Tuning an antibody Fv against a DUF1540 protein

The target is a DUF1540 domain-containing protein from Eubacteriales, or possibly one domain of it.

Target sequence: MSTIQEEFFSGFCRTANETRTVACEYACGTDGSVELTEFGCDFEKCVNSSACLILAQAREHEKQG

The binder is an antibody Fv, numbered sequentially along each chain.

Starting design: VH: EVQLVESGGGLVQPGGSLKLSCAASGFTLGDKRAHWVRQASGKGLEWVGRIYDKKYDYATAYAASMRGRLTISRDDSKNTAFLQMNSLKSDDTAMYYCVIEKGFTFFQWGQGTLVTVSS VL: DIVMTQSPLSLSVTPGEPASISCRSSQSLVASNGVSLVEWYLQKPGQSPQPLIYLASNRFSGVPDRFSGSGSGTDFTLKIIRVEAEDAGTYYCMQRFNKIYTFGQGTRLEIK

The two are predicted to dock like this:
């Protein structure tokens, strides 16, 4: 059974033009996998998502099982 | 337009039961977590409970004061969440709000439905 | 349950002047990376609550920069630099530690 882990990452947000902290949620499998299931940014359809420094940190936290 | 509309409130006697509905329109409820928050007249906000989406097997949680008397459920095909309340007491009298998380924040609130428990 | 205690419970402010509302939790709300799991909400008269601040100090999108949140651990503050008439209403702090939620009692802000 997988567990849920919450992590928090900070970085400069180009959309808000300031440093922000984003809550992120992960599904953690018994095989050691860590998969991002929620990225808690309140900007819908962010035009800067491909260069988002905070999302990059959230992705880097992922692990294959 | 994004909306949450609560319904099902009304006058009920102590010991009675009531089922509240929260209909979402303008967005799909199915991948969202739904919460219920209540507010007695002239009082503060009180979280009642939550239901997760299908990804988390619709897991529920409730405030300790409400445990055992409430059931939160949902029907994603109807884009609707529900709050079943049993064994109602006079101190359950309140406005009941349906709330949706965005970014783990209580972002979208309905207008509320009033429940009055009076003998 | 984690108790959130607000002070003052009511204040009356002249437009253009600052306001400060404090919130204290019965236990530490610090999560990983040192963030505190506290949010602030405003309920304007006759309306449903709306979010202002999350993670103690982050403004929710669309919230004016005259609002700021600060604090860590157990003591938190919401400040309004220059109060405007539209800021009238009741302000709530809320904790979400372990995804179980409790609100403070509320602070009613009146505009003179």
């Amino acid at each position: 059974m997988s567990t849920i882990q919450e992590e928090f990452f900070s970085g400069f947000c180009r959309t808000a033009n300031e440093t922000r902290t984003v809550a992120c949620e992960y599904a953690c499998g018994t095989d050691g996998s860590v998969e991002l299931t929620e990225f808690g940014c309140d900007f819908e359809k962010c035009v800067n998502s491909s260069a988002c420094l905070i999302l990059a940190q959230a992705r880097e936290h992922e692990k294959q099982g | 337009e994004v909306q949450l509309v609560e319904s099902g409130g009304g006058l009920v006697q102590p010991g009675g039961s009531l089922k509240l509905s929260c209909a979402a329109s303008g967005f799909t409820l199915g991948d969202k977590r739904a919460h219920w928050v209540r507010q007695a007249s002239g009082k503060g906000l009180e979280w009642v409970g939550r239901i997760y989406d299908k990804k988390y097997d619709y897991a529920t949680a409730y405030a300790a004061s409400m445990r055992g008397r409430l059931t939160i459920s949902r029907d994603d095909s109807k884009n609707t969440a529900f709050l079943q309340m049993n064994s109602l007491k006079s101190d359950d009298t309140a406005m009941y709000y349906c709330v949706i998380e965005k970014g783990f924040t209580f972002f979208q609130w309905g207008q509320g439905t009033l429940v009055t428990v009076s003998s | 349950d984690i108790v959130m205690t607000q002070s003052p419970l009511s204040l009356s402010v002249t437009p253009g002047e600052p306001a400060s509302i404090s919130c204290r939790s019965s236990q530490s709300l610090v999560a990983s990376n040192g963030v505190s799991l506290v949010e602030w909400y405003l309920q304007k008269p006759g309306q449903s609550p709306q979010p202002l601040i999350y993670l103690a100090s982050n403004r929710f999108s669309g919230v004016p920069d005259r609002f700021s949140g600060s604090g860590s651990g157990t003591d938190f503050t919401l400040k309004i630099i220059r109060v405007e008439a539209e800021d009238a209403g009741t302000y709530y702090c809320m904790q979400r530690f372990n995804k179980i939620y409790t609100f403070g009692q509320g602070t009613r802000l009146e505009i003179k």

The site lies mostly on the target's strands and an adjoining loop. It is rich in acids, including Glu6, Glu7, Glu25, Glu38 and Asp42, and also presents Ile4, Phe8, Arg20 and Thr21. Nothing here is measured: both structures and outcomes are computed predictions. Each round mutates the working design, meaning the best one so far.

1. Would swapping the working design for the light-chain S32K variant improve it? No, a setback is predicted. Ser32, in CDR-L1, only grazes the target's Glu7. Lysine might seem a natural partner for that acid, but the variant cannot be placed reliably on the target, so the cause is unclear. Serine stays.

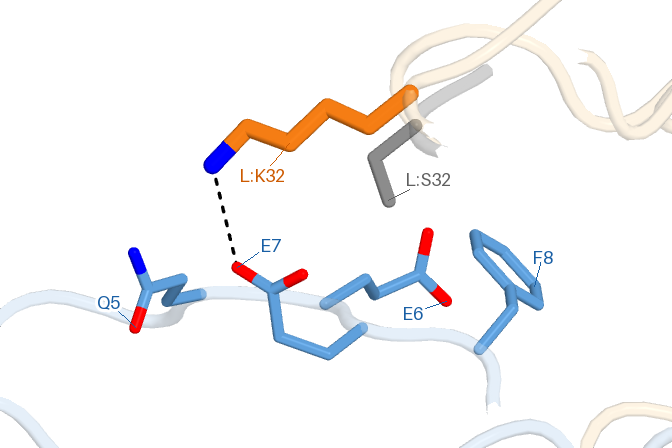
Light-chain S32K, with the old side chain gray, the new one orange, and the target's Gln5, Glu6, Glu7 and Phe8 blue. The close-ups each come from a single predicted structure, whose polar contacts are dashed; the description keeps to bonds found in a majority of the models.

2. Is heavy-chain K55R tolerated without loss of affinity? Yes, predicted affinity is about unchanged. In CDR-H2, arginine keeps lysine's hydrogen bond to the target's Thr37 backbone and adds packing there, but gives up the salt bridge to Glu38. Gains and losses, here and elsewhere, seem to cancel, and lysine stays.

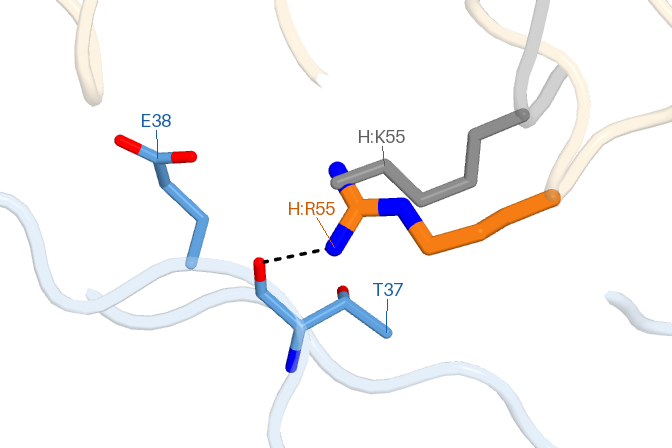
Heavy-chain K55R beside the target's Thr37 and Glu38.

3. Would light-chain F60I be a gain or a loss for binding? A predicted loss. Phe60, in CDR-L2, rests against the target's Asp42, while the isoleucine variant has no dependable pose. A branched side chain may substitute poorly for the flat ring, which is kept.

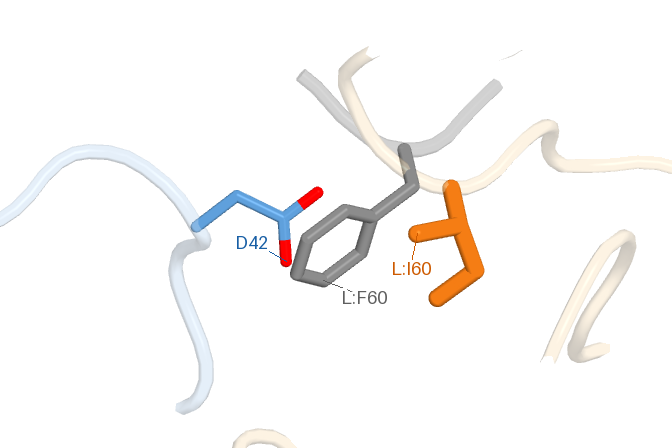
Light-chain F60I beside the target's Asp42.

4. With heavy-chain G103A, would the binder hold the target more firmly? Yes, more firmly, as modelled. Gly103, in CDR-H3, hardly reaches the target's Gly40, whereas alanine packs against Gly40 and Asp42. Its methyl group probably fills a gap, outweighing a hydrogen bond lost by heavy-chain Lys102. G103A joins the working design.

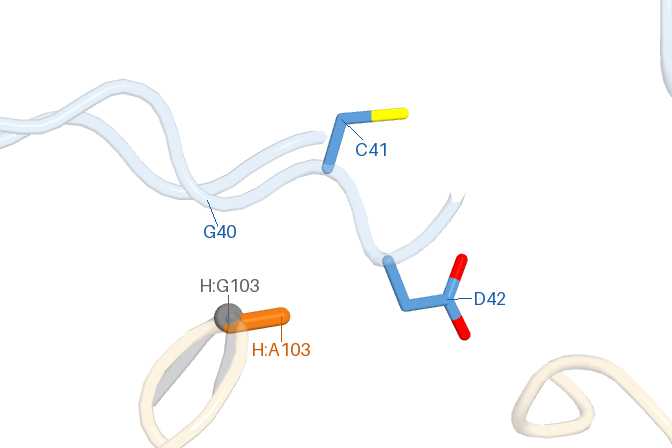
Heavy-chain G103A with the target's Gly40, Cys41 and Asp42.

5. Does heavy-chain R33L reduce the binder's hold? Yes, the predicted hold is reduced. Arg33, in CDR-H1, forms a salt bridge with the target's Glu25, and leucine makes no lasting contact. That acid probably needs a polar partner, so the mutation is dropped.

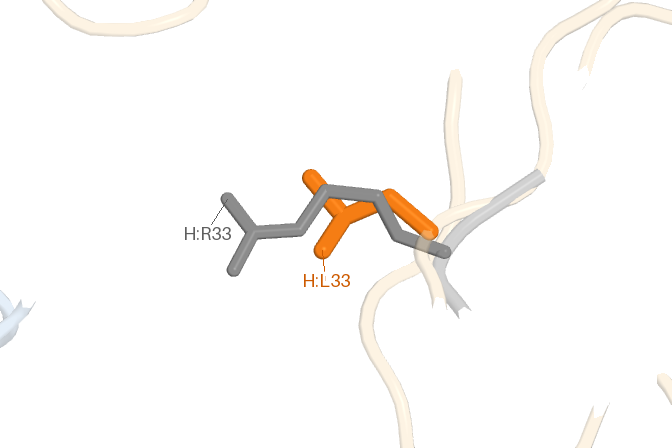
Heavy-chain R33L, with the old binder laid onto the new pose and no target residue close enough to draw.

6. True or false: heavy-chain Y52H with light-chain L55S strengthens binding? False; predicted binding gets much weaker. Tyr52, in CDR-H2, lies against the target's Ile4, and Leu55, in CDR-L2, against Phe8 and Thr21. With smaller, more polar replacements, no convincing complex emerges. Lost hydrophobic packing is a likely cause, though the two effects cannot be separated. Neither is kept.

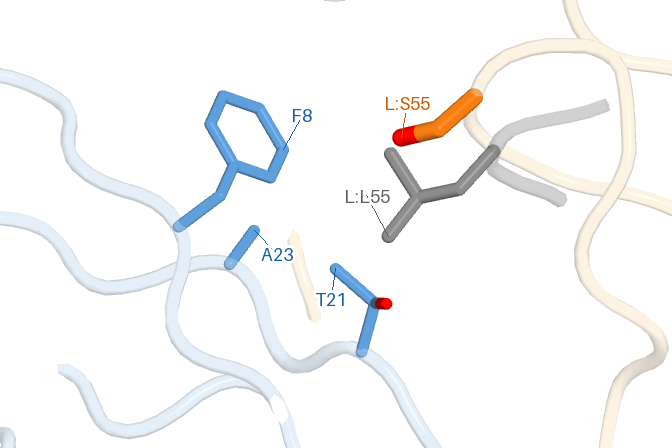
Light-chain L55S with the target's Phe8, Thr21 and Ala23.

7. Would adopting heavy-chain Y56T and A103T improve the working design? No, this is a computed setback. Tyr56, in CDR-H2, packs against the target's Ile4 and hydrogen-bonds to Thr37, while threonine merely brushes Ile4. Thr103 keeps alanine's contacts and adds the target's Cys41. The missing ring is the likelier cause, but is not isolated. Both mutations are dropped.

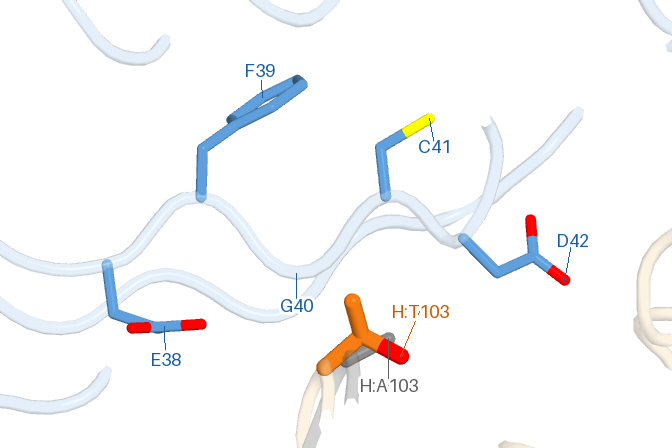
Heavy-chain A103T along the target's stretch from Glu38 to Asp42.

8. Are light-chain R96N and K99L tolerated together? No, much predicted affinity is lost. In CDR-L3, Arg96 forms a salt bridge with the target's Glu6, and Lys99 with Glu25. Removing both charges leaves the pose uncertain, suggesting that one or both bridges anchor this loop. The original residues stay.

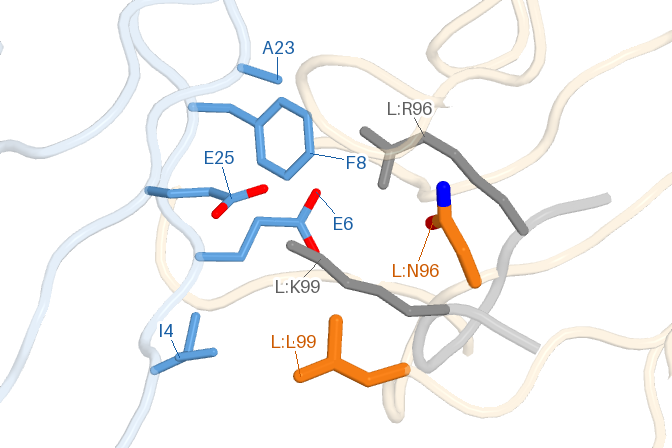
Light-chain R96N and K99L near the target's Glu6, Phe8 and Glu25.

9. Would heavy-chain A103L with light-chain S61A be a gain or a loss? Neither one, by prediction. Leu103 adds the target's Cys41 to alanine's contacts. In CDR-L2, Ala61 packs against the target's Asp42 instead of Phe43 and keeps serine's hydrogen bond to Asp42, which uses the binder's backbone. The working design is unchanged.

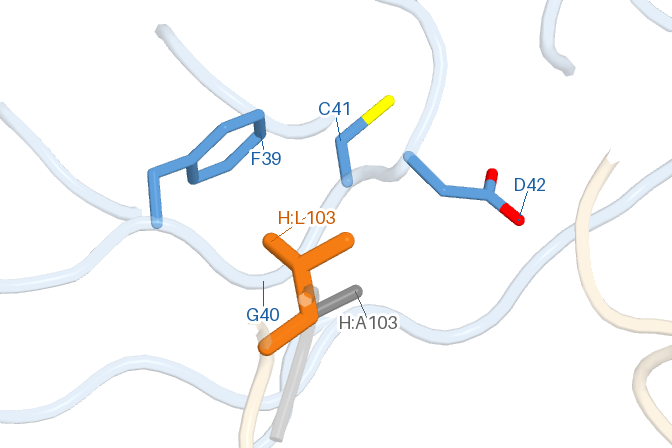
Heavy-chain A103L with the target's Phe39, Gly40, Cys41 and Asp42.

10. With light-chain K99V alone, would the binder hold on more firmly? No, far less firmly, as modelled. Valine cannot replace lysine's salt bridge to the target's Glu25, and no trustworthy pose results. This single mutation suggests that lysine's charge or reach matters in itself. Lys99 stays.

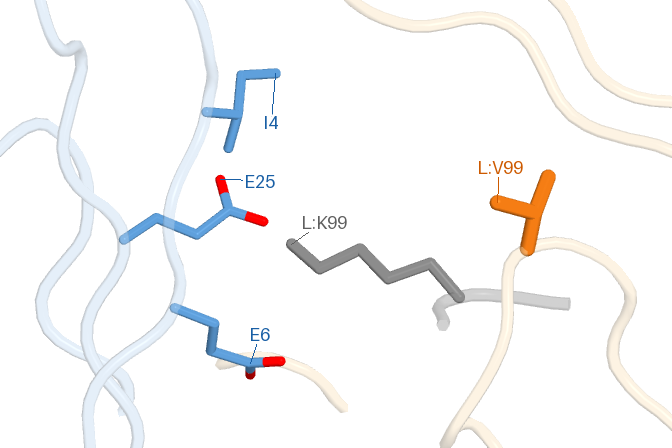
Light-chain K99V laid onto the earlier design's pose, near the target's Ile4, Glu6 and Glu25.

11. Does light-chain N58Q loosen the binder's hold? No, the predicted hold becomes much firmer. In CDR-L2, glutamine keeps asparagine's hydrogen bond to the target's Thr21 backbone and adds packing against Arg20 and Thr21. One extra methylene apparently improves the fit while preserving the amide. Heavy-chain Arg33 also gains a salt bridge to the target's Glu38, though heavy-chain Asp53 now sits near that like charge. N58Q is carried forward.

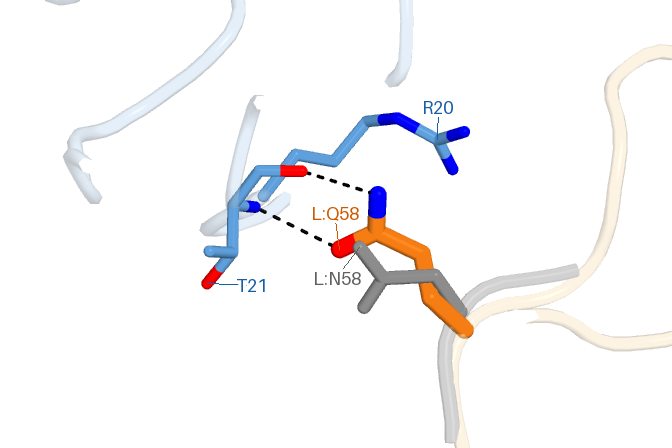
Light-chain N58Q beside the target's Arg20 and Thr21.

12. True or false: light-chain Y54H with Q58L strengthens binding? False; computed binding gets far weaker. Framework Tyr54 hydrogen-bonds to the target's Arg20 and Asp42 and packs against Asp42, but histidine retains only the Asp42 bond. Leu58 still touches the target's Arg20 but loses Thr21, having no amide to bond with. Either change could be responsible, and neither is kept.

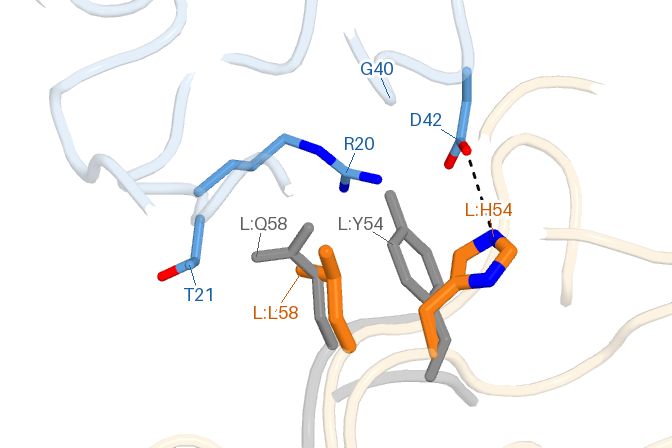
Light-chain Y54H and Q58L with the target's Arg20, Thr21 and Asp42.

13. Would swapping in light-chain R96Y improve the working design? No, a large setback is predicted. The salt bridge to the target's Glu6 gives way to glancing contact with Glu6 and Phe8. Light-chain Lys99 picks up Glu6, apparently without compensating, and heavy-chain Lys55 loses its bridge to Glu38. As round 8 also suggests, a positive charge suits this position. Arg96 stays.

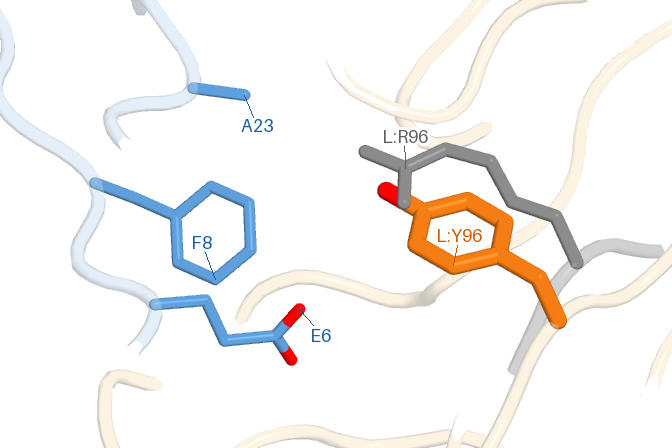
Light-chain R96Y with the target's Glu6, Phe8 and Ala23.

14. Is heavy-chain K102Y with light-chain S61Y tolerated? No, predicted affinity falls sharply. In CDR-H3, Tyr102 offers only packing where lysine has a salt bridge to the target's Glu44 and a hydrogen bond to the Asp42 backbone. Tyr61 keeps its backbone bond to that Asp42 but loses serine's side-chain bond. Aromatic bulk seems a poor trade for these polar links, though neither mutation is isolated. Both are dropped.

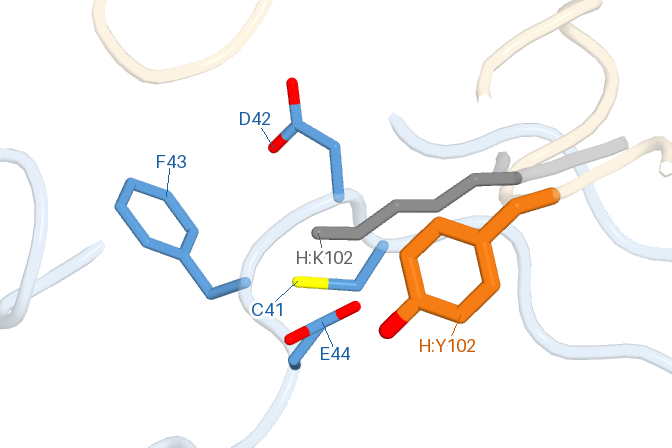
Heavy-chain K102Y with the target's Cys41, Asp42, Phe43 and Glu44.

15. Would heavy-chain R33H with light-chain N33K be a gain or a loss? A predicted gain. Heavy-chain His33 trades salt bridges with the target's Glu25 and Glu38 for a hydrogen bond to Glu25, remaining a polar partner, unlike leucine in round 5. Light-chain Lys33, in CDR-L1, loses packing against the target's Phe8, keeps the bond to its backbone and adds a salt bridge to Glu7. Heavy-chain Tyr56 also packs more broadly. The credit belongs to the pair, and both are carried forward.

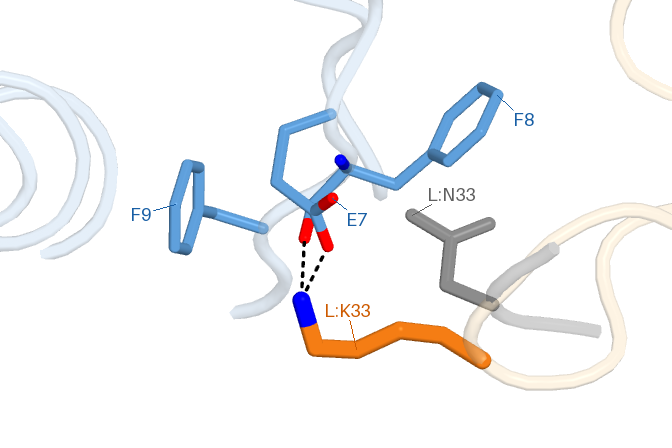
Light-chain N33K with the target's Glu7, Phe8 and Phe9.

16. With heavy-chain A103R, would the binder hold on more firmly? No, about as firmly as before, by prediction. Ala103 now rests against the target's Glu38. Arginine hydrogen-bonds with Glu38 and Cys41, packs against Gly40 and forms a salt bridge with Glu44. These richer contacts do not explain the flat result, and alanine stays.

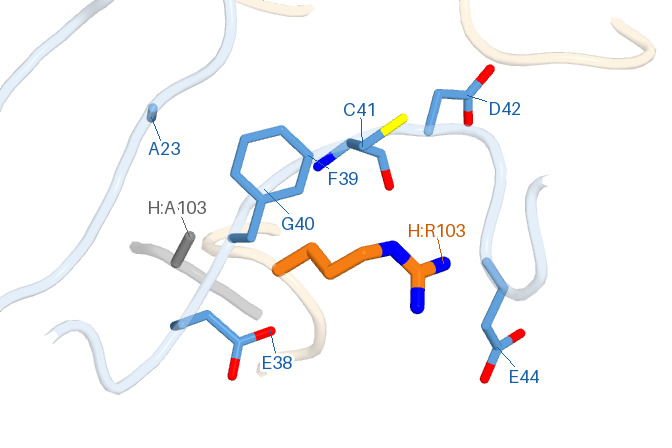
Heavy-chain A103R with the target's Glu38, Gly40, Cys41 and Glu44.

The best design comes from round 15 and is predicted to be far better than the start. It carries heavy-chain R33H and G103A, and light-chain N33K and N58Q.

Final design: VH: EVQLVESGGGLVQPGGSLKLSCAASGFTLGDKHAHWVRQASGKGLEWVGRIYDKKYDYATAYAASMRGRLTISRDDSKNTAFLQMNSLKSDDTAMYYCVIEKAFTFFQWGQGTLVTVSS VL: DIVMTQSPLSLSVTPGEPASISCRSSQSLVASKGVSLVEWYLQKPGQSPQPLIYLASQRFSGVPDRFSGSGSGTDFTLKIIRVEAEDAGTYYCMQRFNKIYTFGQGTRLEIK

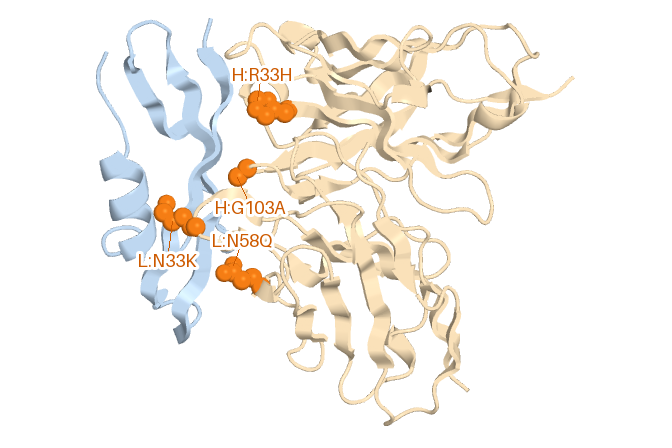
The final complex, with the target pale blue, the binder pale orange and side chains that differ from the start as orange spheres.

The predictions favor positive side chains placed against the target's acids: light-chain Arg96 at Glu6 and, in combination with heavy-chain His33 at Glu25, light-chain Lys33 at Glu7. They also favor keeping light-chain Lys99, although its early salt bridge is absent from the final model. Near the target's Arg20, Thr21 and Asp42, they favor glutamine at light-chain 58 and phenylalanine at 60. At heavy-chain 103, alanine beats glycine, and larger side chains show no further benefit.

Paired mutations give more tentative support to hydrophobic packing by heavy-chain Tyr52 and Tyr56 and light-chain Leu55, and to hydrogen bonds from heavy-chain Lys102 and light-chain Tyr54 and Ser61. The predictions disfavor neutralizing CDR-L3, shrinking those packing residues, or replacing polar partners with nonpolar bulk. Extra positive charge is not automatically favored, even on this acidic surface, as light-chain S32K shows.